# Tuning a minibinder against HypC

## The starting design

The target is the hydrogenase assembly protein HypC, or a domain of it, and the binder is a 69-residue minibinder.

Target sequence: MCLGIPAKIIEVDRENGVAVVDVFGNKAEVDITLVEDVEPGDYVMVHAGAAIAKVDEEQWKESFEMWKQVLEAVNREYERLYGNQSEA

Starting design: SNPRLAELKAQVERIVAEDRPEDVDEAIYLVVEVQKAMPEANKNDDPKAGGEALNLLTDLIMFLFKHLQ

Predicted starting complex, target first:
């Protein structure tokens, strides 16, 4: 099962075959050698440190909302399991 | 360098390699800990560490999808 995380291209370094992407407000460097002609502002799916597909804005938003819901669910379960533990 | 991220990486790699359903609660813990490490990479202008953290996050979520169904 190959699950990509939705990202937005911020900067492209074609010489080195990498880009800086935004994922949930955080910057991440990813390999772009598997996709062609990405530009800043393009939407991609990232897996295993690489952009594996260019996607349109609608596809990106759908994936983004799914990931947001998944992470929110995990954070709620974390609070249930660990939320009353010592902060030391 | 990010020593917390290196520590988390070792724990995530073990969880993924062993692929055991009893590690679900630890994987949940690790998702949150990796998420905490991502803003630190941004603050230090370290997108390579950000990329590493992203990989760990997606590995953990794939593990959870497999074992929480």
């Amino acid at each position: 099962m190959c699950l990509g995380i939705p990202a937005k291209i911020i900067e492209v370094d074609r010489e080195n075959g990498v880009a800086v992407v935004d994922v949930f407000g955080n910057k991440a460097e990813v390999d772009i050698t598997l996709v062609e002609d990405v530009e800043p502002g393009d939407y991609v799916m990232v897996h295993a440190g690489a952009a594996i597909a260019k996607v349109d804005e609608e596809q990106w938003k759908e994936s983004f909302e799914m990931w947001k819901q998944v992470l929110e669910a995990v954070n709620r379960e974390y609070e249930r399991l660990y939320g009353n533990q010592s902060e030391a | 360098s990010n020593p917390r991220l290196a520590e988390l990486k070792a724990q995530v790699e073990r969880i993924v390699a062993e692929d055991r359903p009893e590690d679900v609660d630890e994987a949940i813990y690790l998702v949150v800990e990796v998420q905490k490490a991502m803003p630190e990479a941004n603050k230090n202008d370290d997108p390579k560490a950000g990329g590493e953290a992203l990989n760990l996050l997606t590995d953990l979520i794939m593990f959870l999808f497999k074992h929480l169904q």

All structures here are models, and their effects on binding are computed rather than measured.

The binder's helix 2 lays Asp25, Ile28, Tyr29, Val31 and Val32 along a helical stretch of the target, from Val74 to Tyr82. Further on, binder Met38 and Asn42 meet target Asn26. Helix 3 begins with Pro47, hydrogen-bonded backbone to backbone with target Glu29. It then brings Leu54 against target Ile5 and Val23, and Ile61 against target Trp67 and Val70.

Each mutant is made from the running best and compared with it. Substituted residues always belong to the binder.

## The middle of helix 3

The first mutant is Thr58→Glu, replacing a threonine that rests against target Trp67. This variant is predicted to bind the target better and becomes the running best. Glu58 lies against target Ile5 and His47 and hydrogen-bonds to His47 and the Ala48 backbone, although binder Asn55 loses contact with Ala48. The longer side chain probably carries its carboxylate to polar partners that threonine cannot reach.

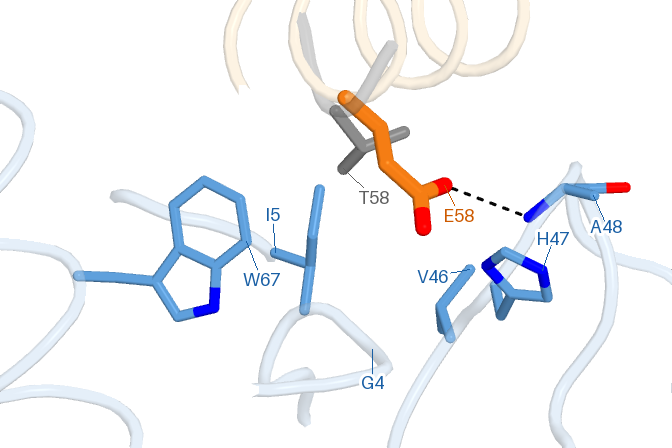
Thr58→Glu near target Ile5, His47, Ala48 and Trp67, with the old side chain gray, the new one orange and target residues blue. Each close-up shows one of several predicted models, with close polar atoms joined by dashes; some don't hold up in repeat predictions, and the text doesn't count them.

## Around the target's Asn26 to Glu29

Next come Tyr29→Leu, Ala37→Glu and Asn42→Ser together. Tyr29 leans on target Tyr78 and Tyr82, Ala37 has no lasting contact, and Asn42 touches target Asn26 and hydrogen-bonds to the Lys27 backbone. The prediction flags a possible affinity gain, and all three substitutions join the running best. Leu29 keeps both tyrosines, Glu37 stays clear of the target, and Ser42 retains the backbone bond. With no new contact, the cause of the gain is unclear.

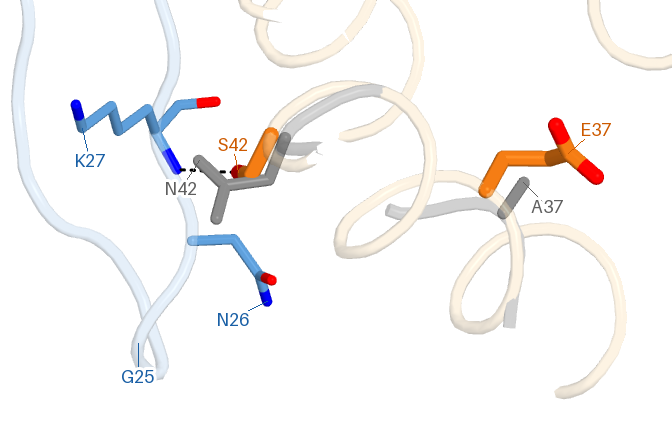
Asn42→Ser and Ala37→Glu, shown with target Gly25, Asn26 and Lys27.

Gly51→Leu adds a side chain where the binder only grazes target Ala28 and Glu29. The predicted effect on binding is strongly detrimental. Leu51 reaches target Gly49, but binder Pro47 loses target Val20 and binder Lys48 loses Glu29. The added bulk probably props the start of helix 3 away from the target.

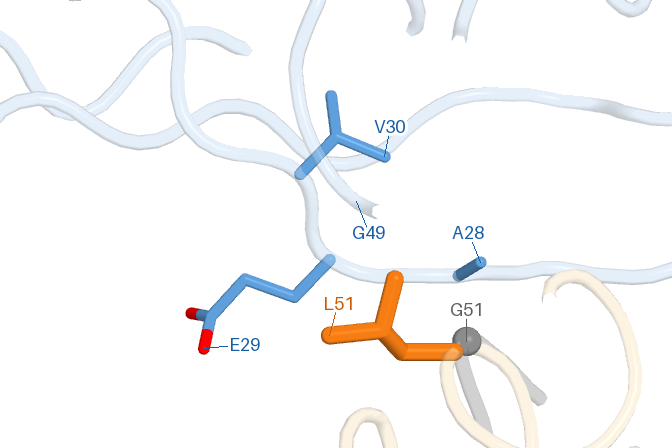
Gly51→Leu beside target Ala28, Glu29, Val30 and Gly49.

Another mutant combines Leu29→Met, Ser42→Ala and Asn55→Tyr. Leu29 sits against the target's two tyrosines, while Ser42 and Asn55 hydrogen-bond to the backbones of target Lys27 and Gly49, respectively. Predicted affinity is lower than for the running best. Met29 preserves the tyrosine contacts and Tyr55 meets target Ala48, but both hydrogen bonds disappear. Their loss is a plausible cause, though neither is tested alone.

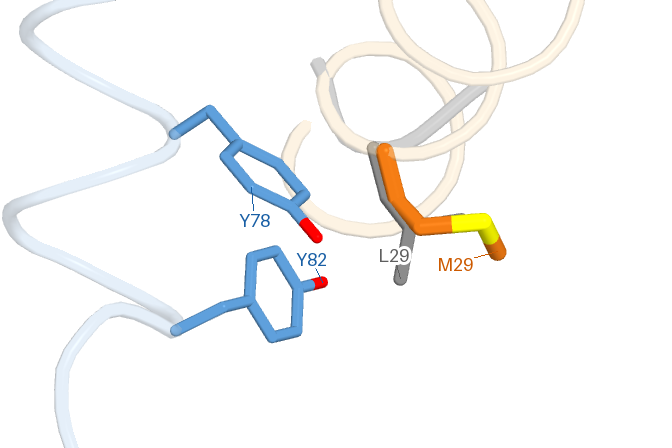
Leu29→Met with target Tyr78 and Tyr82.

## Along the target's helical face

Leu29→Met returns, now with Pro39→Thr and Phe65→Tyr. Besides Leu29's tyrosine contacts, this involves Pro39 on target Asn26 and Phe65 on target Met1, Leu3 and Val70. The variant is predicted to bind about as well, and the running best stays. Met29 holds its contacts, Thr39 only brushes Asn26, and Tyr65 loses Leu3. Binder Ser42 gains a hydrogen bond to Asn26, so small changes may cancel out.

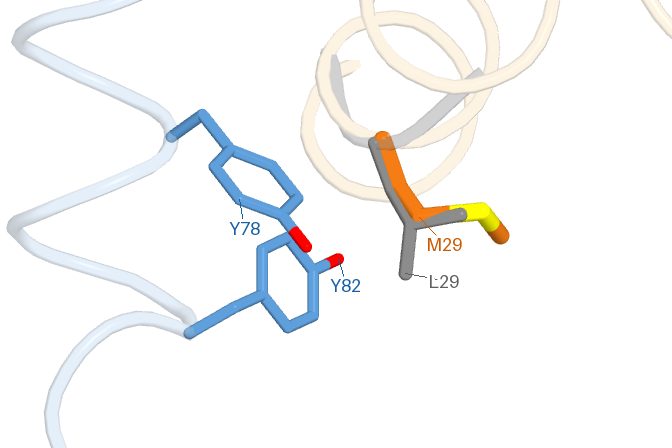
Leu29→Met alongside target Tyr78 and Tyr82.

Asp25→Pro, Ile28→Leu and Gly50→Ala follow. Asp25 touches target Leu81 and hydrogen-bonds through its backbone to Tyr82, Ile28 nestles against target Glu77, Tyr78 and Leu81, and Gly50 skims target Lys27 and Ala28. The model flags a possible large affinity loss. Pro25 gives up Leu81, while Leu28 adds target Val74 and Ala50 presses on Ala28. Proline's rigidity or crowding at position 50 could be responsible, but the substitutions cannot be separated.

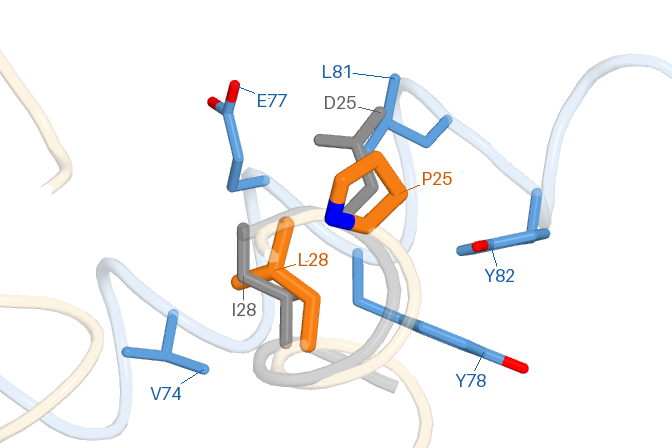
Ile28→Leu and Asp25→Pro near target Val74, Glu77, Tyr78, Leu81 and Tyr82.

Ile28→Lys alone puts a charge on the residue lying against target Glu77, Tyr78 and Leu81. Its computed effect on binding is detrimental. Lys28 forms a salt bridge with Glu77 and touches target Val74, but leaves Tyr78 and Leu81. An ion pair competing with water apparently cannot repay the lost hydrophobic packing.

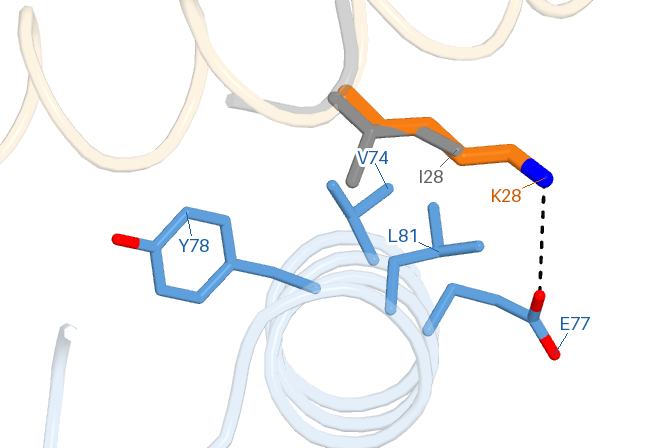
Ile28→Lys among target Val74, Glu77, Tyr78 and Leu81.

## The target's His47 and tyrosine pair

The next mutant carries Asp25→Asn, Glu58→Ala and Leu64→Met. Asp25 meets target Leu81 and Tyr82, Glu58 bonds to target His47 and Ala48, and Leu64 hardly reaches target Val74. Against the running best, predicted affinity is lower. Asn25 keeps its contacts and Met64 settles on Val74, but Ala58 has only a faint contact with target Ile5. Losing the glutamate's hydrogen bonds is the likeliest explanation.

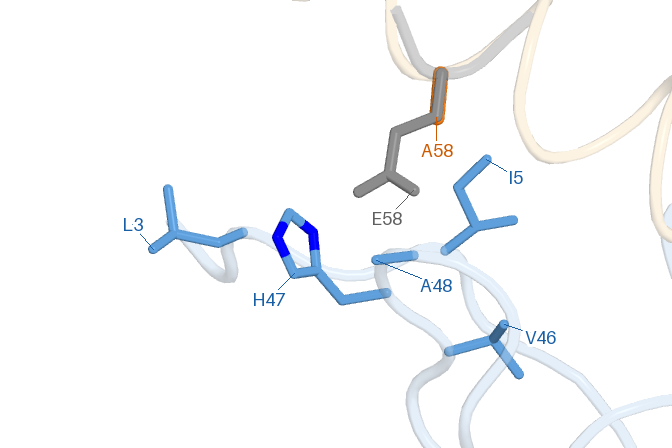
Glu58→Ala near target Ile5, His47 and Ala48.

Leu29→Ala trims the side chain facing target Tyr78 and Tyr82. This variant is expected to bind the target about as well. Even alanine touches both rings, suggesting that the outer part of the leucine contributes little.

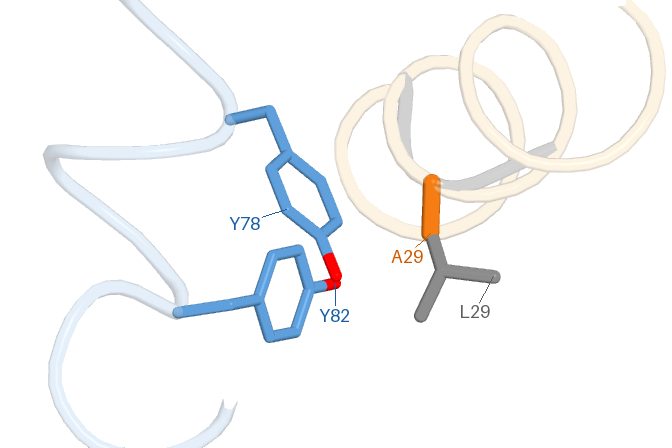
Leu29→Ala facing target Tyr78 and Tyr82.

Glu26→Leu, Leu29→Tyr and Glu58→Arg arrive together. Glu26 grazes target Tyr82, Leu29 contacts both tyrosines, and Glu58 bonds to target His47 and Ala48. The prediction flags a possible steep loss of affinity. Contacts at binder positions 26 and 29 are unchanged. Arg58 still bonds to His47 and adds target Trp67, but trades the Ala48 backbone for those of target Cys2 and Leu3. Arginine cannot accept a hydrogen bond as glutamate does, and its size and charge may suit this site poorly.

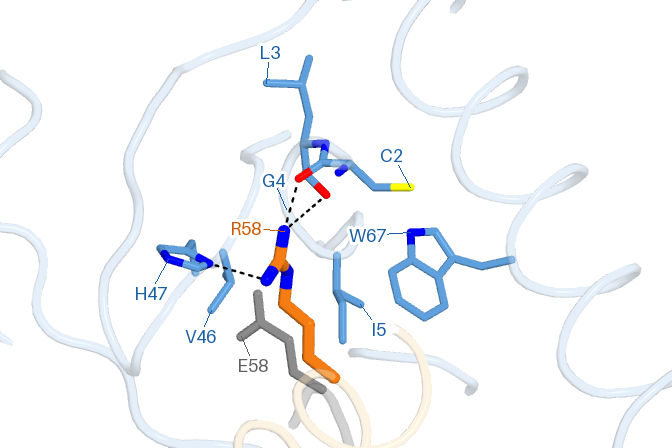
Glu58→Arg with target Cys2, Leu3, Ile5, His47 and Trp67.

## Beside the target's Val70 and Val74

Phe65→Asp removes the ring resting on target Met1, Leu3 and Val70. The predicted effect on binding is neutral. Asp65 keeps only Met1, and binder Gln35 gains a hydrogen bond to target Asn75. Near the end of the chain, position 65 may be exposed enough to accept a charge.

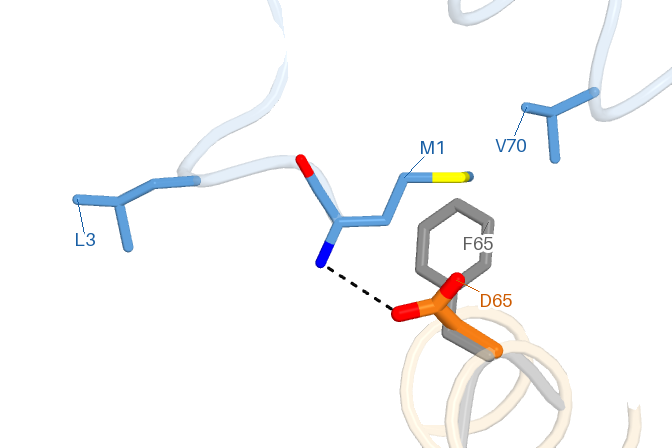
Phe65→Asp near target Met1, Leu3 and Val70.

Val31→Glu changes a residue in contact with target Val74. Modelled affinity is lower than for the running best. Glu31 still touches Val74 and binder Gln35 bonds to target Asn75, but binder Ile61 loses target Leu71. A carboxylate is probably costly on this nonpolar surface, where it sheds water without finding a partner.

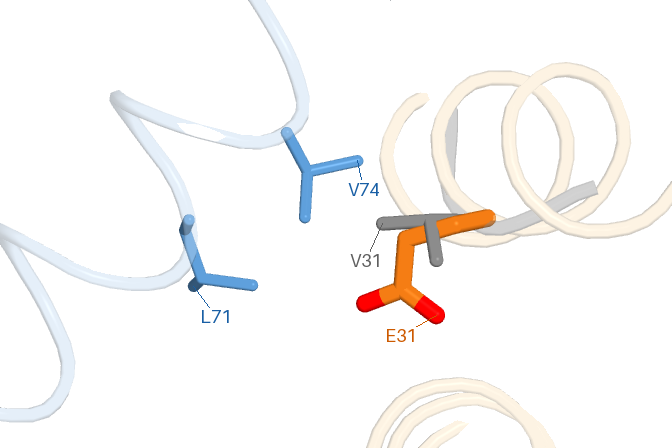
Val31→Glu beside target Leu71 and Val74.

Phe65→Ile puts a branched aliphatic side chain in place of the ring on target Met1, Leu3 and Val70. The variant is predicted to bind about as well. Like aspartate, isoleucine retains only Met1, so the other contacts here seem dispensable.

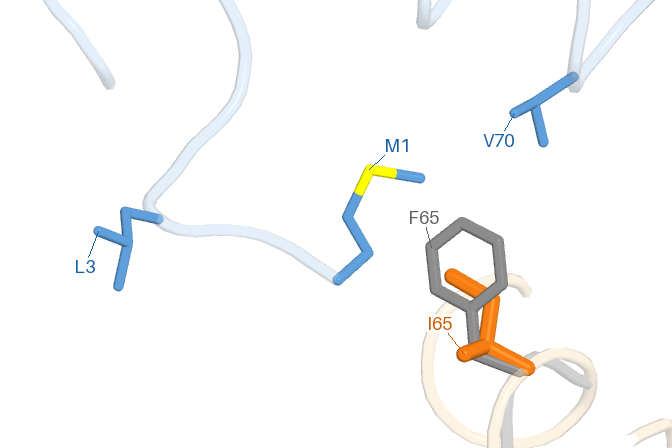
Phe65→Ile with target Met1, Leu3 and Val70.

## Across the target's strands and loops

Asp25→Glu, Met38→Val and Glu58→Asn are combined next. Asp25 meets target Leu81 and Tyr82, Met38 touches target Asn26, and Glu58 bonds to target His47 and Ala48. The model flags a possible large drop in affinity. Glu25 and Val38 keep their partners, but Asn58 abandons His47 and Ala48 and bonds to the target's Leu3 backbone. Binder Asn55 also loses its bond to target Gly49, and binder Ile61 loses target Leu71. The shorter, neutral residue at 58 probably unsettles helix 3.

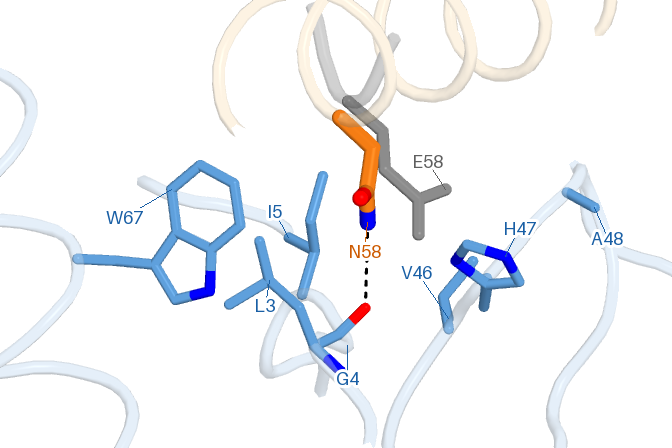
Glu58→Asn near target Leu3, Ile5, His47 and Ala48.

Lys48→Glu reverses the charge of a residue lying against target Glu29. The computed effect on binding is neutral. Two negative charges now sit close together, but water may screen them enough to make the repulsion unimportant.

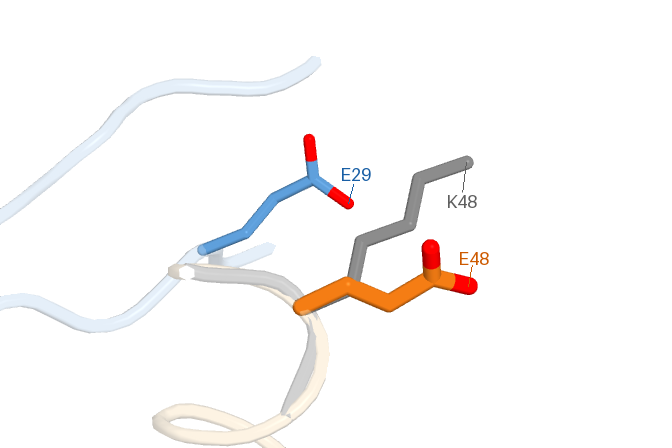
Lys48→Glu next to target Glu29.

Gln35→Met, Ser42→Gly and Gly50→Pro form the next mutant. Gln35 lightly touches target Leu71, Ser42 bonds to the target's Lys27 backbone, and Gly50 skims Lys27 and Ala28. Predicted affinity is far lower than for the running best. The binder shifts position, and none of the new residues makes a firm contact. Ser42's bond is gone, as are the binder's links from Asp25 to target Tyr82, Ile28 to target Leu81, and Pro47 to target Val20. Proline may distort helix 3, though the other substitutions could contribute.

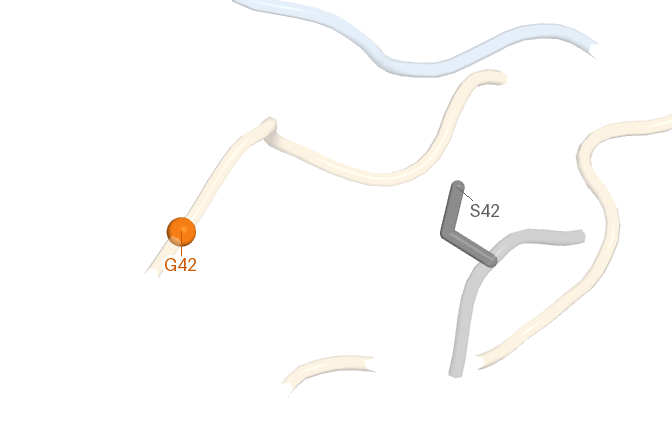
Ser42→Gly, with the earlier binder overlaid on the mutant's pose and no target residue near enough to draw.

Another mutant joins Leu29→Asn, Met38→Phe and Pro47→Ile. Leu29 contacts the target's tyrosines, Met38 touches target Asn26, and Pro47 fits against target Val20, Ala28 and Glu29. This variant is predicted to bind the target worse. Asn29 keeps both tyrosines, and Phe38 adds target Val23 and Ala28. Ile47 keeps the backbone bond but loses Ala28, while binder Lys48 loses Glu29. Bulkier residues may disturb the close fit along this strand.

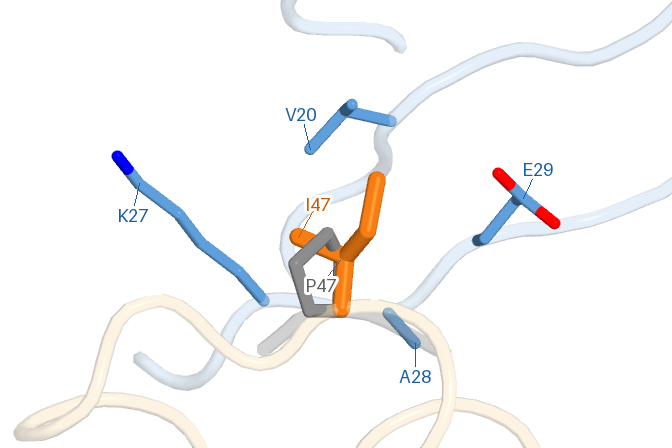
Pro47→Ile near target Val20, Lys27, Ala28 and Glu29.

## The tyrosine pair and the face of helix 3

Leu29→Tyr restores the original residue opposite target Tyr78 and Tyr82. The prediction flags little or no change in affinity. Tyr29 touches the same rings. The earlier gain from the triple mutant therefore probably came from Ala37→Glu, Asn42→Ser or both.

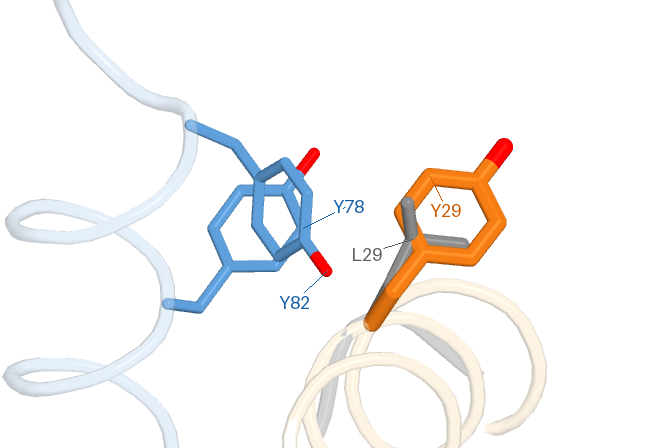
Leu29→Tyr opposite target Tyr78 and Tyr82.

Leu54→His, Glu58→Asn and Phe65→Arg all alter helix 3. Leu54 rests on target Ile5 and Val23, Glu58 bonds to target His47 and Ala48, and Phe65 covers target Met1, Leu3 and Val70. The predicted effect on binding is strongly detrimental. The mutant cannot be placed reliably on the target, so its contacts are unknown. Making Leu54's hydrophobic contact polar while removing the glutamate may leave the helix poorly anchored.

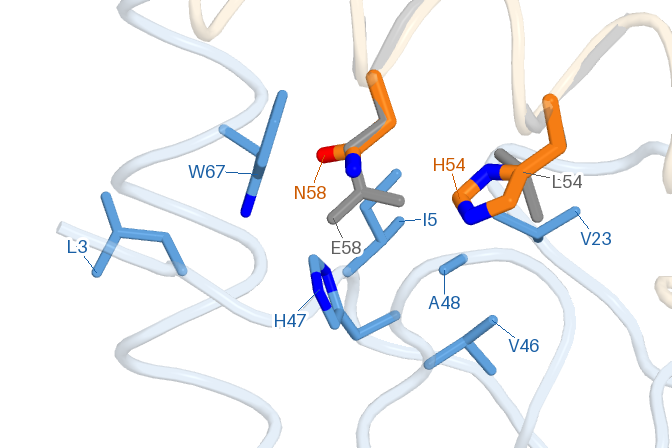
Glu58→Asn and Leu54→His, overlaid on the earlier design's pose near target Ile5, Val23, His47 and Ala48.

## What HypC wants from a binder

The best design overall carries Tyr29→Leu, Ala37→Glu, Asn42→Ser and Thr58→Glu. It is predicted to bind far better than the starting design, with a confidently modelled interface.

Final design: SNPRLAELKAQVERIVAEDRPEDVDEAILLVVEVQKEMPEASKNDDPKAGGEALNLLEDLIMFLFKHLQ

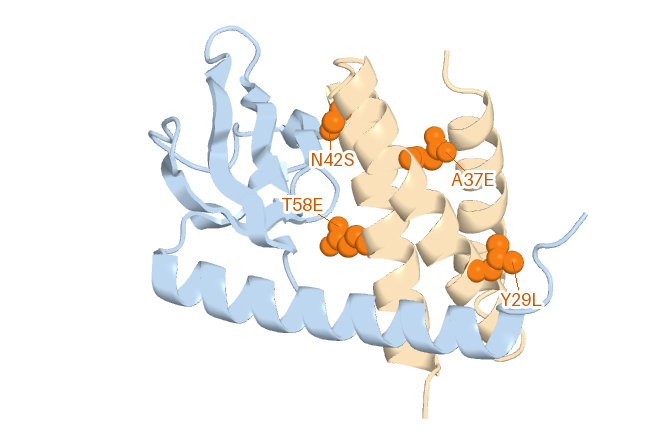
The final complex, with the target pale blue, the binder pale orange and the side chains that differ from the start as orange spheres.

The predictions favor glutamate at binder position 58, within hydrogen-bonding reach of target His47 and the Ala48 backbone. It improves predicted binding on its own, and every mutant that replaces it fares worse, though always with other substitutions present.

They also favor hydrophobic side chains at binder positions 28 and 31, against the target's Val74, Tyr78 and Leu81, and glycine at 51, where space appears tight. Evidence from combined substitutions supports, less firmly, keeping Pro47, Gly50 and Leu54, along with small hydrogen-bonding residues at 42 and 55 that face the target's backbone.

Binder positions 29, 48 and 65 tolerate quite different side chains in these models, despite touching the target. The predictions argue against adding charge to the hydrophobic contacts at 28 and 31, even for a salt bridge, against bulk near the start of helix 3, and against giving up the glutamate's hydrogen bonds for extra contacts elsewhere.